Student: The target is a bacterial ribonuclease P protein component, with this sequence: MKKAYRVKSDKDFQAIFTEGRSVANRKFVVYSLEKDQSHYRVGLSVGKRLGNAVVRNAIKRKLRHVLMELGPYLGTQDFVVIARKGVEELDYSTMKKNLVHVLKLAKLYQEGSIREKEI

The binder is a nanobody, which starts as: EVQLVESGGGLVQPGGSLRLSCAASGRTLSRSSMAWFRQAPGQEREFVAGISSSGRSTLYADSVRGRFTNSRDNSKNTLYLQMNSLRAEDTAVYYCAASDDGPGFVIQIEEMVDYWGQGTLVTVSS

This is the structural model for those sequences.
Amino acid sequence: MKKAYRVKSDKDFQAIFTEGRSVANRKFVVYSLEKDQSHYRVGLSVGKRLGNAVVRNAIKRKLRHVLMELGPYLGTQDFVVIARKGVEELDYSTMKKNLVHVLKLAKLYQEGSIREKEI
Amino acid sequence: EVQLVESGGGLVQPGGSLRLSCAASGRTLSRSSMAWFRQAPGQEREFVAGISSSGRSTLYADSVRGRFTNSRDNSKNTLYLQMNSLRAEDTAVYYCAASDDGPGFVIQIEEMVDYWGQGTLVTVSS
């Protein structure tokens, strides 16, 4: 995932957590904030309760690949994805289904390409 | 082994002040976001205050905003909670929490916590 698609500064994270909104499903909590920008930015939280460093890095890598695949369907918000217990057991397909579900609940995901917006 | 040890709890009168400390052993916390949670008898543990690894980003629960100040001294590997204008409803066990999430993160829910302290009791009573 390109660095431009990552939330970077302390101030930007603070804005998401203080001014944004949160939704959850069984596998993820998502905090999000509307931004005046050309594409989304994302932060990931994968805690030590989900496994050792090897397991956590594998989860993060898989999440980044799923988010890159979902890119055409995502808006321009800043958001943080927090992994809940059980994420460490998910294969790519199941992780993608759960992530799409929570992103729809968060109103960050639309069926159909966003880059082809009507007026 | 990482251990977080809280201190400074005790009995205080309403309107009083206490300063809690959380000292870490086994590693340096300069790359960790830190937070305080509390749990009153019969209640769920709730977020009190969070601070990023740099100390530049802070969050407070609405119930404590303006009365509590969360700060850190990375040179002493220590987190502080200054608690002013204490009230009976502030009575709780206060827990230090830490997370090794990336830069800029601030703990505000338990799912983000990697390490917990043992807790220190604060009682606000006449």

Where do they meet?

Tutor: At a target surface that combines a helix carrying Asp10, Phe13, Gln14 and Phe17, strands carrying Val29, Tyr31, Ser45 and Ile82, and the basic residues Lys48, Arg49 and Arg84. The binder's CDR2 loop lies against the helix, while CDR3 reaches all three parts. Numbering is sequential along each chain and follows no antibody scheme. All structures and outcomes here are computed rather than measured, with binding judged by how a prediction model scores each variant's interface.

Student: What does Ser57Gly do in the binder's CDR2?

Tutor: It ranks higher and becomes the running best. Ser57 hydrogen bonds to the backbone of target Asp10, whereas glycine only grazes Asp10 and Gln14. Binder Asp100 also stops packing against target Lys48. These losses don't explain the gain, though glycine may let the loop bend more comfortably.

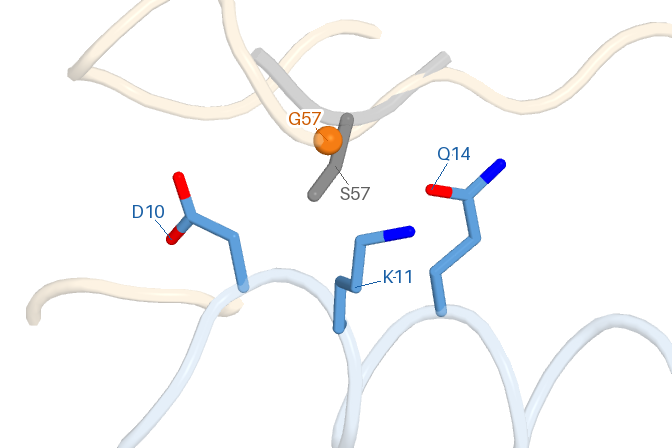
Ser57Gly is shown with the old side chain in gray, the new residue in orange, and target Asp10, Lys11 and Gln14 in blue. Only one of the repeated predictions is pictured each time, with dashes for its possible hydrogen bonds; only those that persist from model to model count as bonds in the text.

Student: And Gly104Met, in CDR3?

Tutor: Predicted affinity is far lower, so Gly104 stays. Its backbone hydrogen bonds to target Asp10. With methionine, the model cannot place the binder reliably, so there are no new contacts to interpret. There may be no room for the side chain.

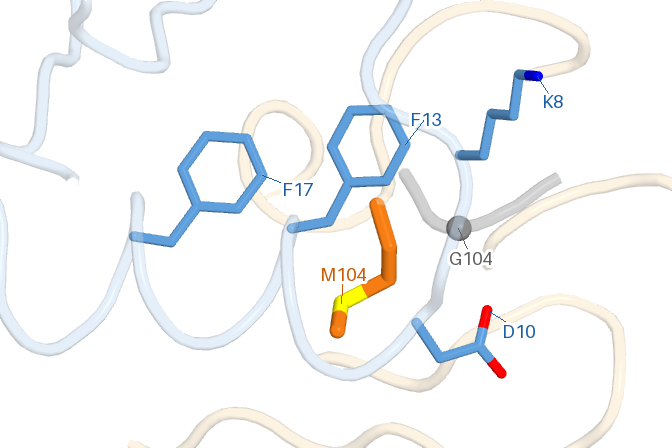
Gly104Met is laid onto the earlier design's pose, beside target Lys8, Asp10, Phe13 and Phe17.

Student: What about Gly104Ile?

Tutor: This variant also ranks far below the running best and is dropped. Again, a pose with glycine's hydrogen bond gives way to an uncertain one. Isoleucine branches close to the backbone, which would plausibly suit neither a tight space nor a turn that needs glycine.

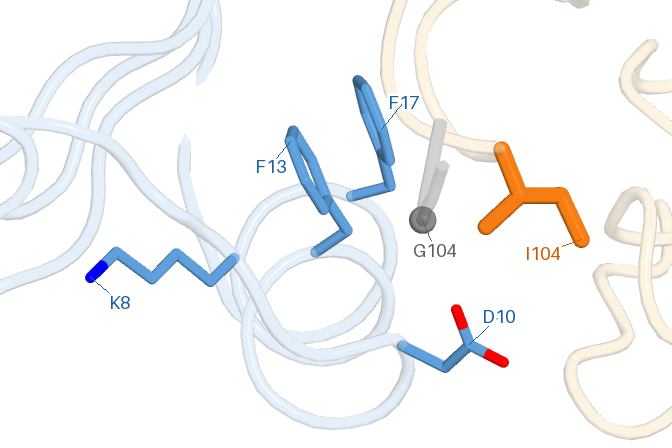
Gly104Ile is overlaid on the earlier design's pose, with target Lys8, Asp10, Phe13 and Phe17.

Student: How does Glu111Asn fare, further along CDR3?

Tutor: It is predicted to be very harmful, and glutamate is kept. Glu111 forms a salt bridge with target Arg84, while the shorter, neutral asparagine merely brushes Ile82, Ala83 and Arg84. Losing a negative charge beside this basic patch is the likely cost.

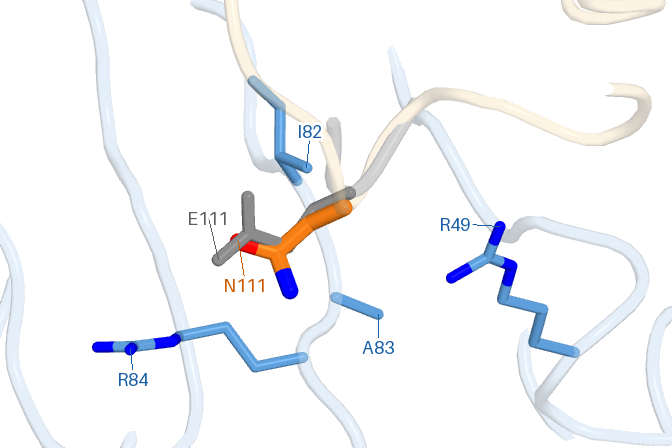
Glu111Asn appears with target Arg49, Ile82, Ala83 and Arg84.

Student: What happens with Gln108Leu, in the same loop?

Tutor: The variant is more likely to bind, by the model, and takes over as the running best. Both residues rest against target Phe17 and Tyr31. Since the partners are unchanged, a reasonable inference is that these aromatic rings prefer a hydrocarbon surface to glutamine's polar amide.

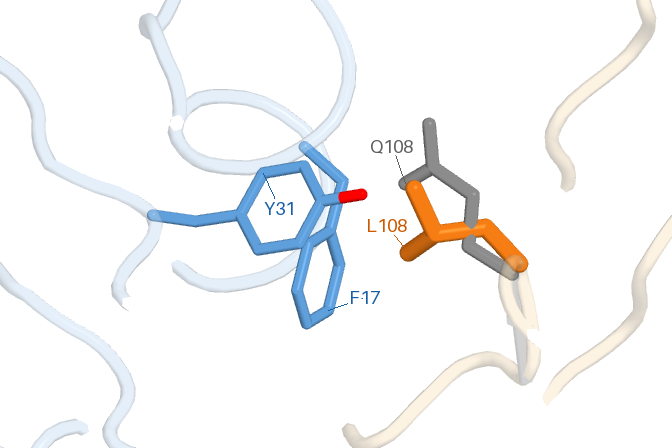
Gln108Leu is drawn beside target Phe17 and Tyr31.

Student: And Val106Ile, nearby?

Tutor: It is superior by the score, so Ile106 joins Gly57 and Leu108 in the running best. Valine makes only glancing contact with target Phe17, while isoleucine packs against Gln14. One extra carbon seems to give it the reach to settle on the helix.

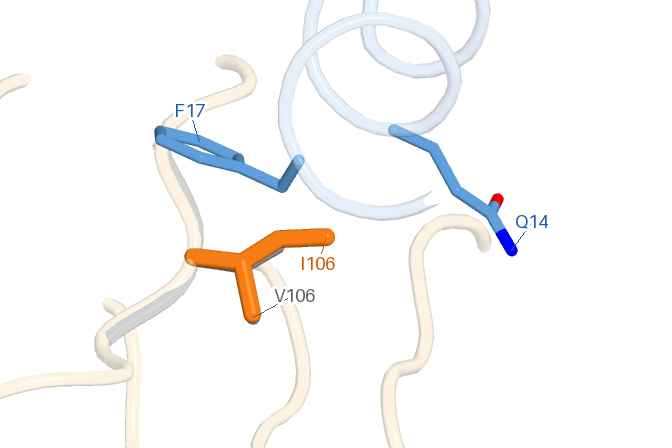
Val106Ile is shown with target Gln14 and Phe17.

Student: Back in CDR2, what does Leu59Phe do?

Tutor: Predicted affinity is about the same, and Leu59 stays. Leucine lies against target Phe17 and Thr18, but phenylalanine keeps only Thr18. Binder Phe105 and Met112 pick up contact with Phe17, while hydrogen bonds disappear from binder Ser54 and Gly104 to target Asp10, and from binder Thr58 to target Gln14. The gains and losses may cancel.

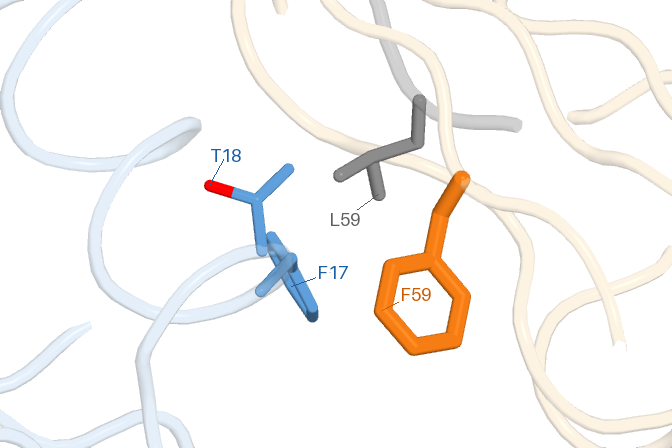
Leu59Phe appears alongside target Phe17 and Thr18.

Student: How about Leu108Thr in CDR3?

Tutor: It ranks about level, leaving the running best unchanged. Threonine still meets target Phe17 and Tyr31, perhaps through its methyl group, and binder Phe105 and Met112 gain contact with Phe17. A backbone hydrogen bond to target Gln14 passes from binder Thr58 to Gly57, while binder Ile106 leaves Gln14 and Ser54 loses its bond to target Asp10. A smaller residue appears tolerable here.

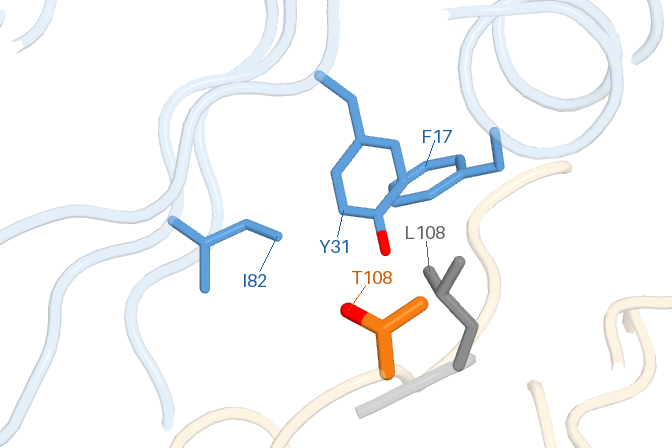
Leu108Thr is drawn with target Phe17, Tyr31 and Ile82.

Student: And Leu108Lys?

Tutor: Predicted affinity is higher, and Lys108 is carried forward. Like leucine, it packs against target Phe17 and Tyr31. Lysine can lay its hydrocarbon stem along aromatic rings and offer a positive charge to their faces, which may explain the advantage.

The neighbors shift too. Binder Ser52 gains packing with target Asp10, as does binder Met112 with Phe17, and binder Leu59 trades target Thr18 for Gln14. Binder Gly104 loses its hydrogen bond to Asp10, and Glu111 loses packing with target Arg84, so the cause may extend beyond the rings.

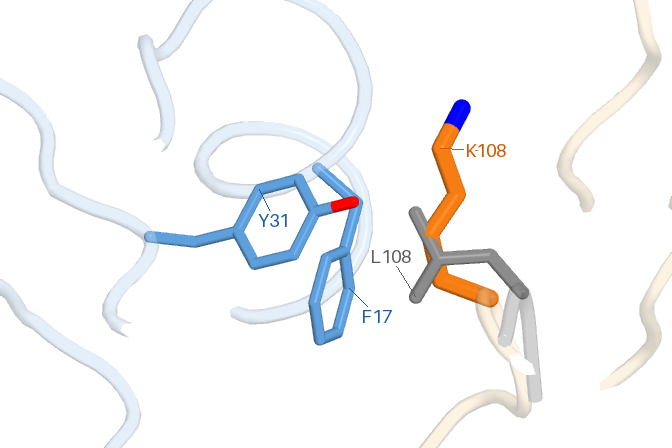
Leu108Lys is shown beside target Phe17 and Tyr31.

Student: What comes of Leu59Gln in CDR2?

Tutor: By the model, this variant is far less likely to bind, so leucine remains. Leu59 covers target Gln14 and Phe17, whereas glutamine sits against Thr18. Binder Ser52 loses its hold on target Asp10, and binder Met112 leaves target Ser45. New hydrogen bonds, from binder Gly104 to Asp10 and Lys108 to the Phe17 backbone, apparently cannot compensate. Since phenylalanine is tolerated in an earlier design, position 59 probably needs hydrophobic character.

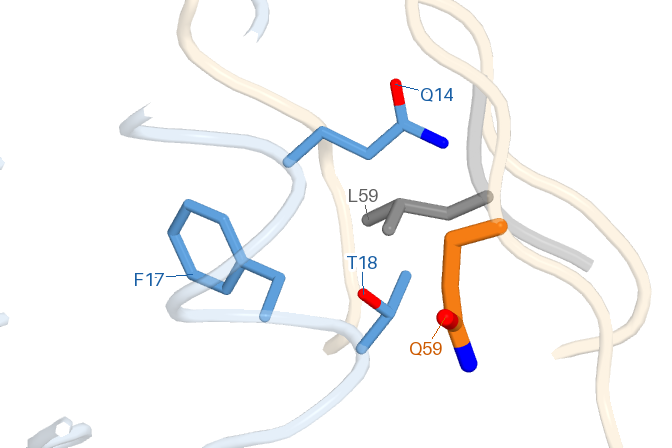
Leu59Gln appears with target Gln14, Phe17 and Thr18.

Student: And Ser54Leu, in that loop?

Tutor: The mutation is predicted to be harmless, but it isn't adopted. Serine hydrogen bonds to target Asp10, and leucine finds no lasting partner. However, binder Arg56 forms a salt bridge with Asp10 and the Gly57 backbone hydrogen bonds to it, which may cover the loss.

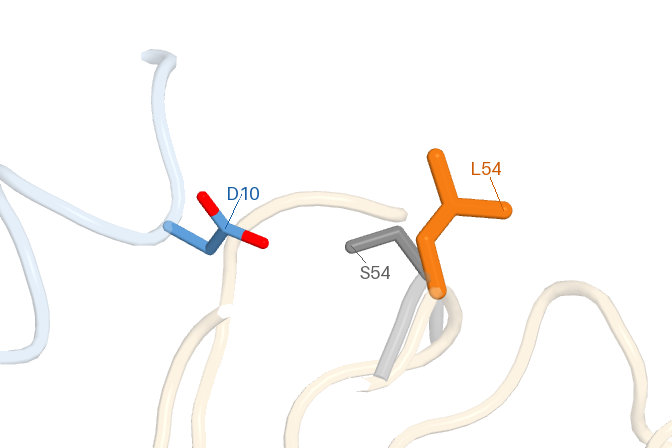
Ser54Leu is drawn with target Asp10.

Student: What does Met112Pro do in CDR3?

Tutor: It ranks far lower, and methionine stays. Met112 spans target Phe17, Ser45 and Ile82, while proline reaches only Ile82. Binder Phe105 also leaves target Gly43 and Leu44 and meets Phe17. Binder Leu59 and Glu111 gain packing with target Thr18 and Arg84, respectively. Proline's short reach and rigid backbone could both disturb the central packing, and this variant cannot separate the two effects.

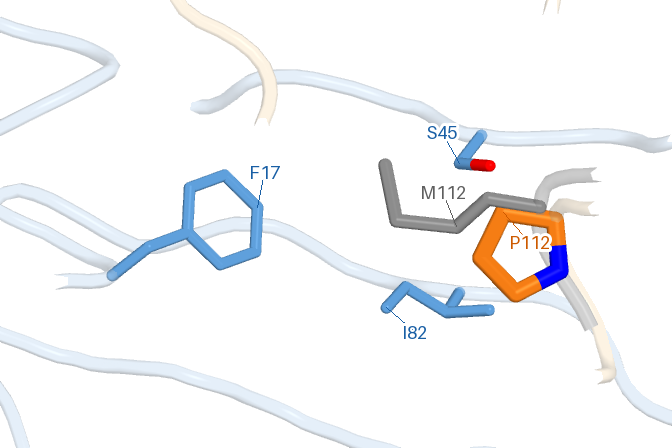
Met112Pro is shown with target Phe17, Ser45 and Ile82.

Student: How does Asp100Glu fare, near the start of CDR3?

Tutor: There is no real change by the score, so Asp100 is retained. Either acid makes a salt bridge with target Lys48, whose flexible side chain can presumably accommodate the difference in length.

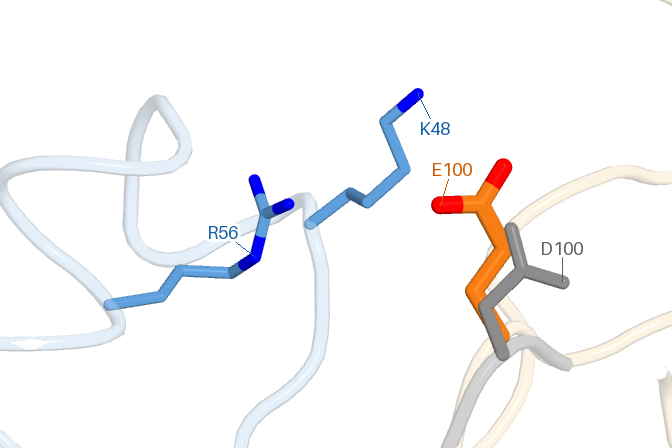
Asp100Glu appears beside target Lys48 and Arg56.

Student: What about Ser54Thr in CDR2?

Tutor: It is about as likely to bind, by the model, and the running best keeps serine. Both side chains carry a hydroxyl and hydrogen bond to target Asp10. The added methyl group seems to make little difference.

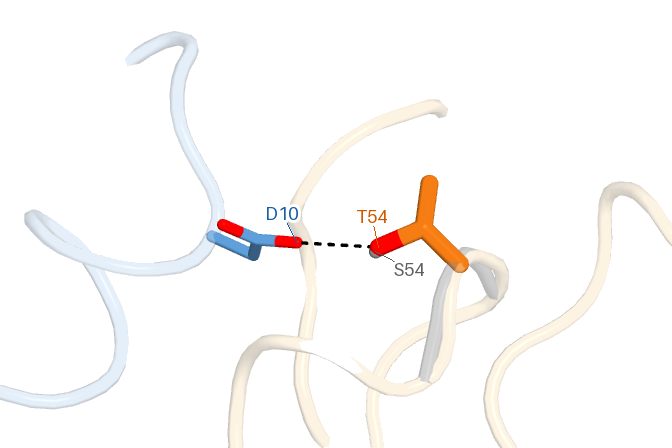
Ser54Thr is shown next to target Asp10.

Student: And Gly104Phe in CDR3?

Tutor: It is far inferior by the score and is discarded. In the running best, Gly104 only skims target Lys8, Ser9, Asp10 and Phe13, yet phenylalanine leaves the model without a dependable pose. Methionine and isoleucine do the same, suggesting that glycine matters for its small size or backbone freedom, even when its contacts are light.

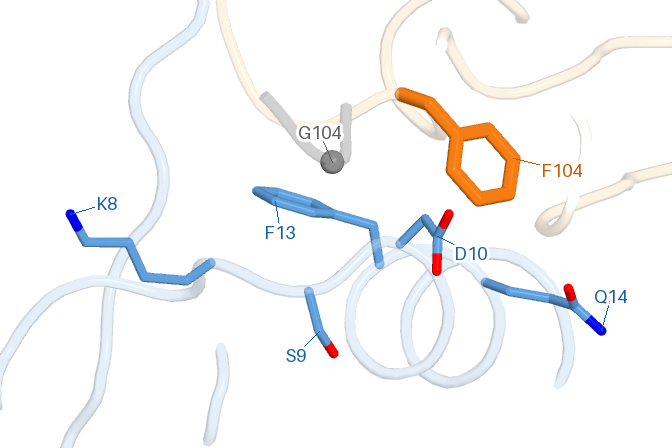
Gly104Phe is laid onto the earlier design's pose, with target Lys8, Ser9, Asp10, Phe13 and Gln14.

Student: What happens with Gly57Asn in CDR2?

Tutor: Predicted affinity is lower, so glycine stays. Asparagine packs against target Asp10 and Gln14, which glycine hardly reaches, and binder Ile106 gains contact with Asp10. The added contacts don't account for the drop. Glycine outranks both serine and asparagine here, consistent with a preference for a small, flexible residue.

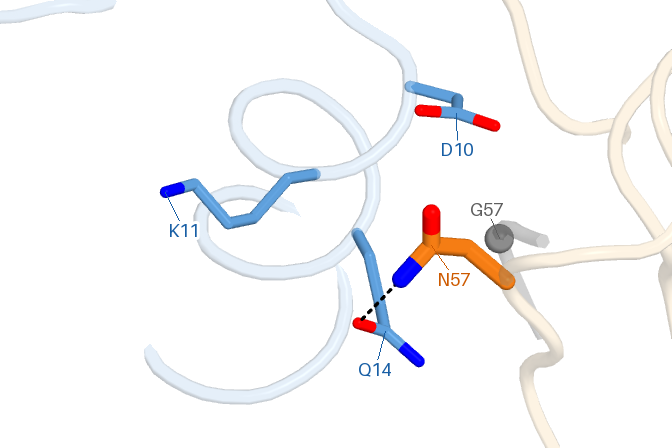
Gly57Asn is drawn with target Asp10, Lys11 and Gln14.

Student: Which design ranks highest overall?

Tutor: The one carrying Ser57Gly, Val106Ile and Gln108Lys, the last reached by way of leucine. It ranks far above the start, and the model is confident in its interface. Its sequence is: EVQLVESGGGLVQPGGSLRLSCAASGRTLSRSSMAWFRQAPGQEREFVAGISSSGRGTLYADSVRGRFTNSRDNSKNTLYLQMNSLRAEDTAVYYCAASDDGPGFIIKIEEMVDYWGQGTLVTVSS

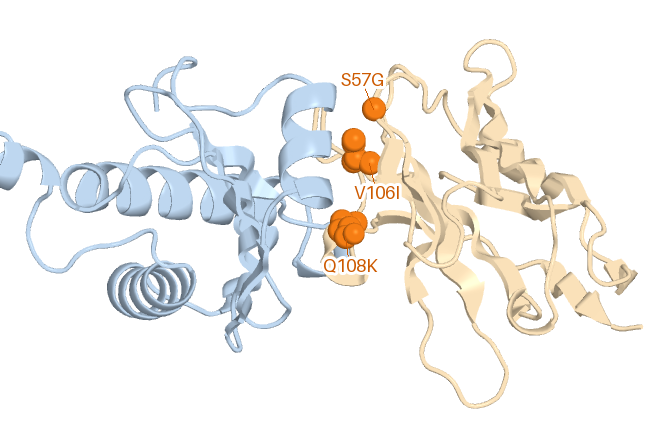
The whole final complex is shown with the target in pale blue, the binder in pale orange, and side chains that differ from the start as orange spheres.

Student: So what does this target want from a binder?

Tutor: The predictions favor a hydrophobic CDR3 center with polar contacts around it. Binder Phe105 lies on target Phe13 and the Gly43 to Ser45 strand, binder Ile109 on target Val29 and Ile82, and binder Met112 across target Phe17, Ser45 and Ile82. Phe105 and Ile109 are never mutated, so their importance is inferred from contacts alone. Beside them, the model prefers isoleucine to valine at 106, lysine at 108 against target Phe17 and Tyr31, and a hydrophobic residue at 59.

At the target's basic patch, the predictions favor Glu111 opposite target Arg84 and accept either acid at 100 opposite target Lys48, which binder Asp114 and Tyr115 also contact. Target Asp10 takes hydrogen bonds from binder Ser52 and Ser54, though 54 tolerates change. Glycine is preferred at 57 and especially at 104. The changes to avoid, all predicted to be very harmful, are bulk at 104, a polar amide at 59, loss of the acid at 111 and proline at 112.